Student: The target is citrate lyase holo-[acyl-carrier protein] synthase from Bacillota.

Target sequence: MNGFSMAKLLDDKEERYKKQTEMIVLNKLPVISFTINKPGTEKNNEIIKNIFASGLKEIESVLSVNNIEIMDRYCSSDGLSGPIIILSINFNPNKIKEWMVDIENNHPIGRLLDIDVIDEQRGHISRINLGFEARKCLICNDYAKICSRSQRHDMGDVLKKFYNICFLYIEKQQEKT

Starting antibody Fv, with heavy (HC) and light (LC) chains each numbered sequentially: VH: QVQLQESGPGLVAPSQSLSITCTVSGFSLTESRVNWVRQPPGKGLEWLGMISMEGRTHYNSALKSRLSISKDNSKSQVFLKMNSLHTDDTARYYCARGRGGRLDYWGQGTTLTVSS VL: DIVLTQSPASLSASVGETVTITCRASGNINRFLAWYQQKQGKSPQLLVYYAQLLADGVPSRFSGSGSGTQYSLKINSLQPEDFGSYYCQHSYRTPYTFGGGTKLEIK

Predicted structure:
Amino acid sequence: MNGFSMAKLLDDKEERYKKQTEMIVLNKLPVISFTINKPGTEKNNEIIKNIFASGLKEIESVLSVNNIEIMDRYCSSDGLSGPIIILSINFNPNKIKEWMVDIENNHPIGRLLDIDVIDEQRGHISRINLGFEARKCLICNDYAKICSRSQRHDMGDVLKKFYNICFLYIEKQQEKT
Amino acid sequence: QVQLQESGPGLVAPSQSLSITCTVSGFSLTESRVNWVRQPPGKGLEWLGMISMEGRTHYNSALKSRLSISKDNSKSQVFLKMNSLHTDDTARYYCARGRGGRLDYWGQGTTLTVSS
Amino acid sequence: DIVLTQSPASLSASVGETVTITCRASGNINRFLAWYQQKQGKSPQLLVYYAQLLADGVPSRFSGSGSGTQYSLKINSLQPEDFGSYYCQHSYRTPYTFGGGTKLEIK
Repeated sequence: MNGFSMAKLLDDKEERYKKQTEMIVLNKLPVISFTINKPGTEKNNEIIKNIFASGLKEIESVLSVNNIEIMDRYCSSDGLSGPIIILSINFNPNKIKEWMVDIENNHPIGRLLDIDVIDEQRGHISRINLGFEARKCLICNDYAKICSRSQRHDMGDVLKKFYNICFLYIEKQQEKT
Repeated sequence: QVQLQESGPGLVAPSQSLSITCTVSGFSLTESRVNWVRQPPGKGLEWLGMISMEGRTHYNSALKSRLSISKDNSKSQVFLKMNSLHTDDTARYYCARGRGGRLDYWGQGTTLTVSS
Repeated sequence: DIVLTQSPASLSASVGETVTITCRASGNINRFLAWYQQKQGKSPQLLVYYAQLLADGVPSRFSGSGSGTQYSLKINSLQPEDFGSYYCQHSYRTPYTFGGGTKLEIK
């Protein structure tokens, strides 16, 4: 990844964090901050937008089934860091995190989703602190953080796994229509 | 292991109909699409059509009026039928497994000769 | 229908050379492009999909690239087993289509 591209990605991440803080302070509510966990330097394309829309639909469905109203939202679809949405939710942030972890663990594309819950008093709510295991590597059964730091897997293999999960999901959704 | 195998009549007269069977193993027809592709002698590949996991069919635009693809999931078989054969339909016929639009496993193909 | 134009139609090269084959689409196919190799008398084999992802077991001397309407297959350091025909195919929407093929011959 060249220096210009990396600098732009870092700027986009800082903007996301600023917006999260702004919404928490303004609304005095926890937020759900959602993006796609895309490996490599290309964080946005037509496939990513499709997967993002599907993930958002699942988040909204879980909230709706539990009668939870979204009080405010911010969406950015065109940044180099990929699509993001931030939702202000008036509900217990630990319970919200439990539901989001369930999506990440059990939905067919859940492993590709990065769904944070942030509260003013608690900060980023940790899945480990709620008794869940850390996220697993896409390729092997080790924890994702360990595999990423050791660069155990070739980027080509990680990208292939990522896209194959995307393609399988998209194909199955098309069959339903 | 994933395998596809075509079987057909070999030789057919013009104006008659073709029926080729693709028998698959190592995967379920409810989890993958199957495509049909042909190759006339010495020429390139021509996509004929496919059948989806749920049985929806799609066909080559120029051949659509003459083609029919069906399957039997329980027998692991996909069927290609083509009516009103011409000598130009002489080709090797392949079935191939589809994944996200790519054809990752191919049968060995079966040759059809259309001759009087 | 989306038309794929491959070039060159044929190409001669020696073992050890690097070659590039191109595939141009008549409309945007958003990287839904695959490359196949067909050796004489054999079935086609998938090499590359989504324009750049290598199929399992394909040597790293093969690489694909491109976006929009312009795509390429590059073969570094040709080996004797690489000679044969190459086809591109799109899957952006039905009907799928193949390029006309490129025959790669030993010089």

Tutor: None of these binders has been made or assayed, so all structures and binding effects are predictions.

Student: The first mutant combines LC F32Y, Y50A and D56P. In the parent, F32 and Y50 touch target I47, Y50 also meets target Y163 and F167, and D56 forms a salt bridge with target K160. What happens?

Tutor: The combination is predicted to be severely damaging, with no reliable binding pose. Removing the Y50 ring from a hydrophobic patch is a plausible cause, but the three effects cannot be separated.

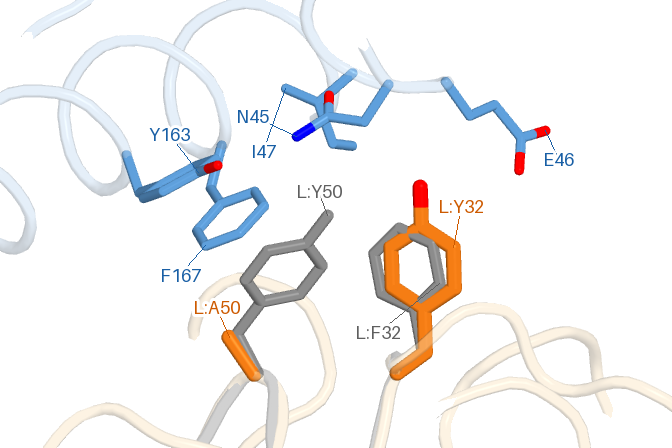
LC F32Y and Y50A are overlaid on the parent's pose near target I47, Y163 and F167, with old side chains gray, new ones orange and target residues blue. Throughout, dashed lines are the polar contacts of just the one model drawn; a bond that most other predictions lack is treated as absent in the text.

Student: What about LC Y49L? This framework tyrosine rests against target N164 and hydrogen-bonds to it.

Tutor: It is predicted to be very damaging, and the antibody's placement becomes uncertain. Leucine lacks both the flat ring and the hydroxyl, and either might matter.

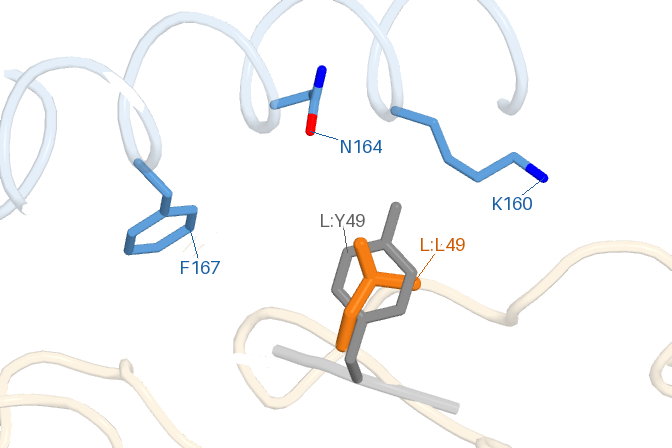
LC Y49L is shown with target K160, N164 and F167.

Student: And HC R33W, S52R and G100L? R33 forms salt bridges with target E171 and E175 and hydrogen-bonds to target Q174. S52 hydrogen-bonds to E175, and the G100 backbone to E171.

Tutor: Together they are predicted to be highly damaging. No dependable pose emerges. Disrupting the polar network around those glutamates may be responsible, though no single mutation can be blamed.

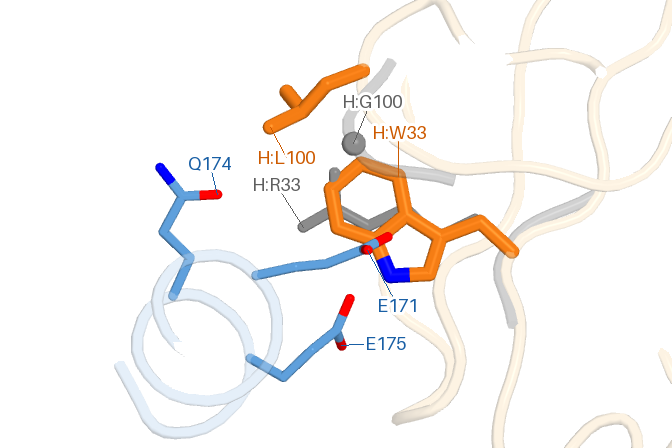
HC R33W and G100L are overlaid on the parent's pose near target E171, Q174 and E175.

Student: How does LC Y49V fare, replacing the tyrosine against target N164?

Tutor: Valine is predicted to be severely damaging, leaving the pose unresolved. A short, branched side chain probably cannot fill the ring's space.

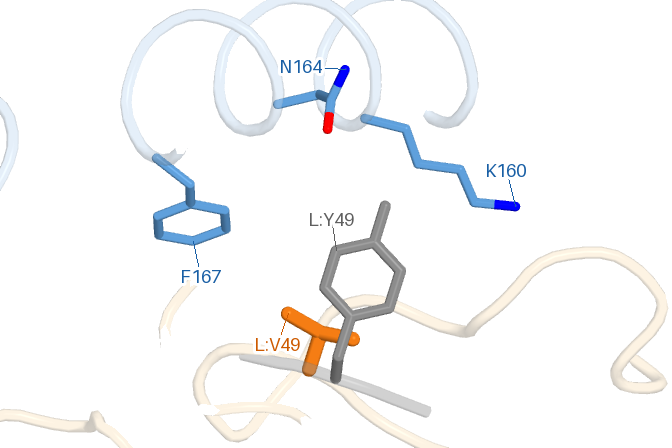
LC Y49V appears beside target K160, N164 and F167.

Student: LC L53 lies against target L159, K160 and Y163. What does L53W do?

Tutor: That mutation is predicted to be very damaging. There are no trustworthy contacts to inspect, but tryptophan's double ring may be too bulky for this helical surface.

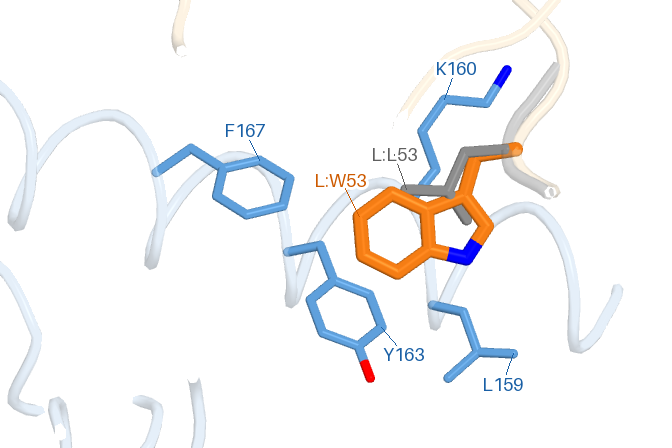
LC L53W is overlaid on the parent's pose near target L159, K160 and Y163.

Student: What about HC G98R, at a CDR-H3 glycine that only grazes target E171?

Tutor: Arginine here is predicted to be highly damaging, and no clear pose results. Although its charge complements glutamate, the loop may need glycine's small size or backbone freedom.

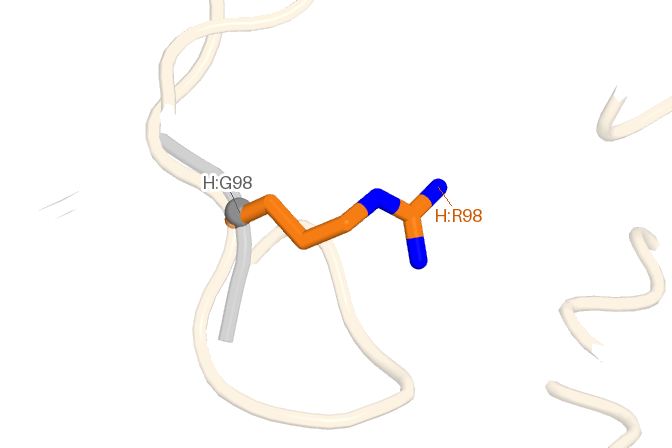
HC G98R is overlaid on the parent's pose, with no target residue close enough to draw.

Student: And LC D56G, which removes the aspartate paired with target K160?

Tutor: It is predicted to be damaging, though less so than the preceding mutants. The pose is uncertain. Losing the charge or loosening the loop could each contribute.

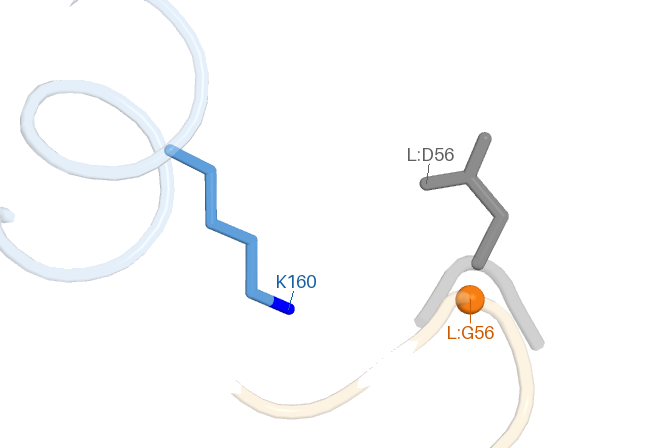
LC D56G is shown with target K160.

Student: Suppose HC E54Q comes with LC Y49I and D56Y. E54 touches target E175 and bonds to it through the backbone, while Y49 meets target N164 and D56 pairs with target K160.

Tutor: This set is predicted to be damaging, without a reliable pose. No contacts explain why it costs less than LC Y49L or Y49V alone.

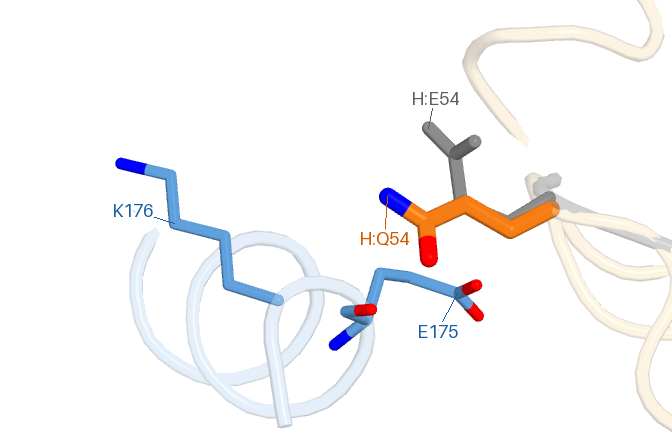
HC E54Q appears beside target E175 and K176.

Student: What of HC R56K with LC Y49K and L54I? R56 hydrogen-bonds to the backbone of target T177, Y49 to target N164, and the L54 backbone to target K160.

Tutor: The trio is predicted to be severely damaging, and the antibody cannot be placed with confidence. This mutant alone does not reveal which change is responsible.

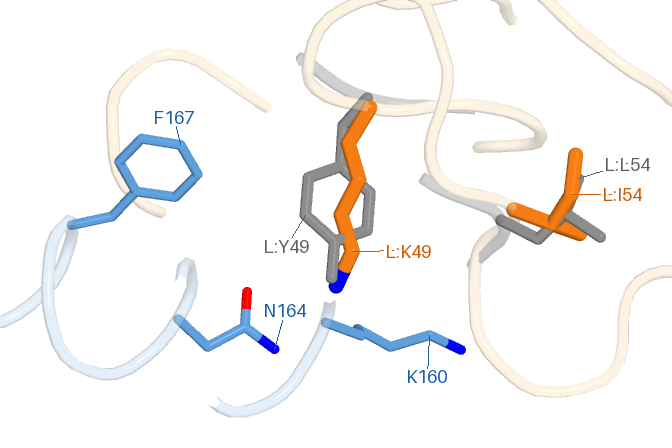
LC Y49K and L54I are overlaid on the parent's pose near target K160, N164 and F167.

Student: And LC Y49K by itself, at that contact with target N164?

Tutor: Alone it is also predicted to be severely damaging, again with no settled pose, so it could account for the trio's result. A flexible, charged chain seems a poor substitute for the ring.

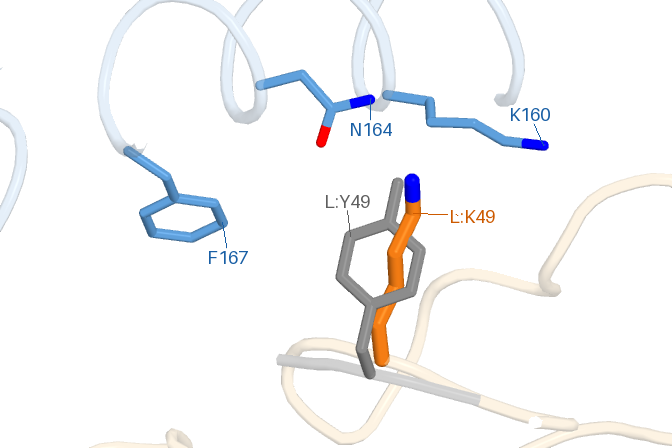
LC Y49K is overlaid on the parent's pose near target K160, N164 and F167.

Student: What does HC G100L do by itself? The glycine's backbone hydrogen-bonds to target E171.

Tutor: It is predicted to be strongly advantageous, and this mutant becomes the parent. Leucine keeps the backbone bond and adds packing against target F167, I170 and E171, probably burying greasy helix surface that glycine leaves exposed. The earlier HC triple's loss therefore likely involves R33W, S52R or both.

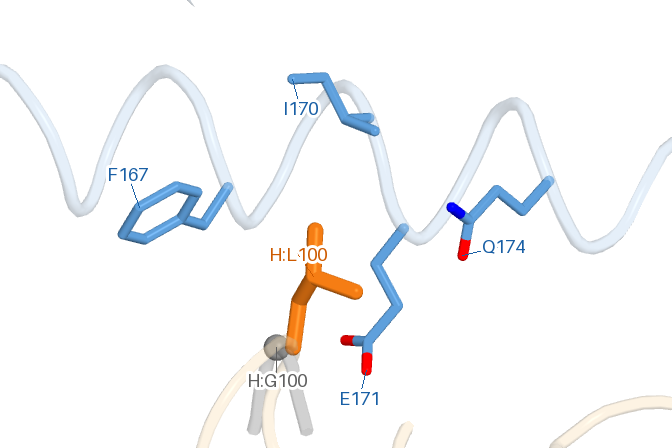
HC G100L is shown with target F167, I170, E171 and Q174.

Student: On that parent, what about HC E54K and G101F with LC F32I? E54 contacts target E175, G101 has no lasting target contact, and F32 touches target I47.

Tutor: The combination is predicted to be advantageous, and all three pass into the new parent. HC K54 retains the packing and backbone bond with target E175. HC F101 reaches target I47 and F167, while LC I32 makes no steady contact and HC R33 loses its salt bridge to target E171. The new ring may take over the hydrophobic role of LC F32, but no mutant isolates its contribution.

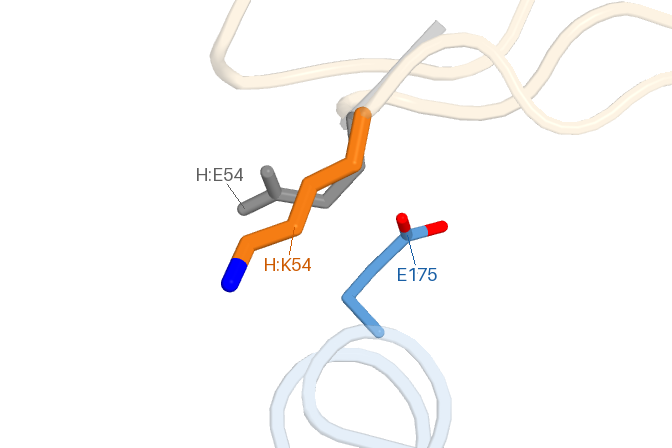
HC E54K appears beside target E175.

Student: How about LC L53F? In the current parent, the leucine touches target K160 and Y163.

Tutor: Phenylalanine is predicted to be advantageous and is carried forward. It keeps both contacts and adds target L159, although LC D56 loses its salt bridge to target K160. A single ring may cover this patch better than leucine while avoiding tryptophan's bulk.

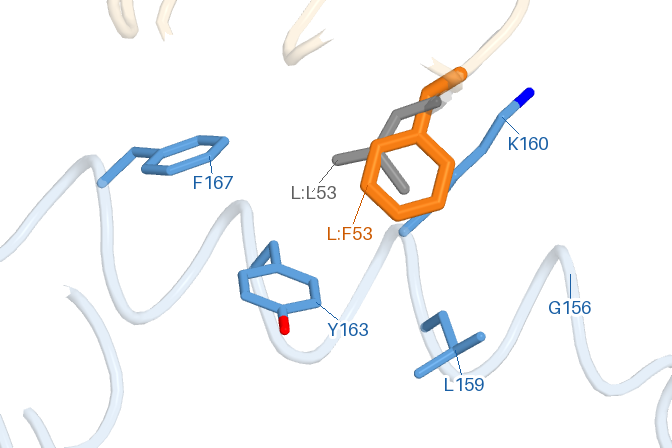
LC L53F is shown with target L159, K160 and Y163.

Student: And LC Y49R? In this parent the tyrosine only brushes target K160 and N164.

Tutor: The swap is predicted to be very damaging, so the parent stays. LC R49 hydrogen-bonds to target N164, but HC R102 loses its own bond there, and HC F101 gains contact with target E171. The arginines may compete for N164. Given the other replacements, the tyrosine's shape probably supports the interface more than its direct contacts suggest.

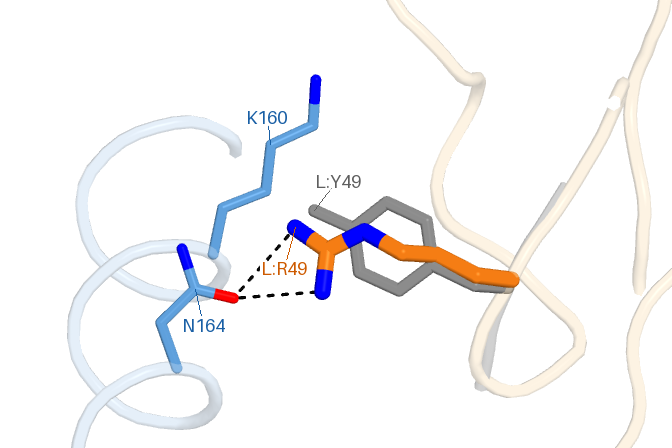
LC Y49R appears beside target K160 and N164.

Student: Which design comes out best overall?

Tutor: The one carrying HC E54K, G100L and G101F with LC F32I and L53F. Together these are predicted to be strongly advantageous over the start, and the interface is modelled with confidence.

Its sequence: VH: QVQLQESGPGLVAPSQSLSITCTVSGFSLTESRVNWVRQPPGKGLEWLGMISMKGRTHYNSALKSRLSISKDNSKSQVFLKMNSLHTDDTARYYCARGRLFRLDYWGQGTTLTVSS VL: DIVLTQSPASLSASVGETVTITCRASGNINRILAWYQQKQGKSPQLLVYYAQFLADGVPSRFSGSGSGTQYSLKINSLQPEDFGSYYCQHSYRTPYTFGGGTKLEIK

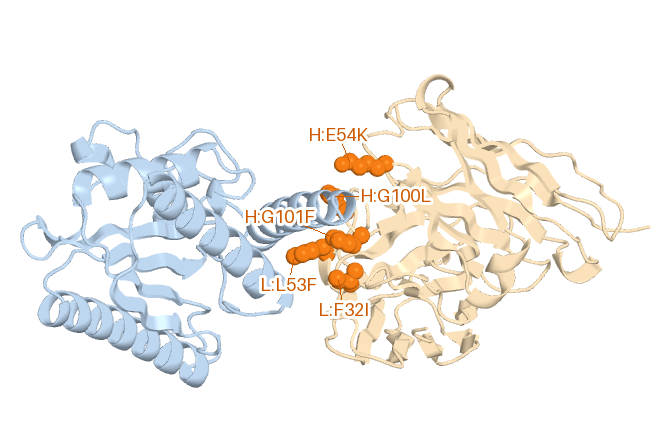
The whole final complex shows the target in pale blue and the binder in pale orange, with side chains that differ from the start as orange spheres.

Student: What does this target want from a binder?

Tutor: The predictions favor hydrophobic cover around target F167. In the final design, HC L100 lies against target N164, F167 and L168, and HC F101 against target F167, I170 and Q174. LC Y50 covers target I47, Y163 and F167, while LC F53 covers target L159, K160 and Y163.

They also favor keeping polar partners around that patch: HC R33 and S52 for target E175, HC R56 for the nearby target backbone, HC R102 for target N164, and LC R31 for target E42. HC M53, K54 and L100 and LC L54 add hydrogen bonds through their backbones. Most of these polar contacts are never probed individually.

Finally, the predictions favor keeping tyrosine at LC 49, and avoiding tryptophan at LC 53, glycine at LC 56 and arginine at HC 98.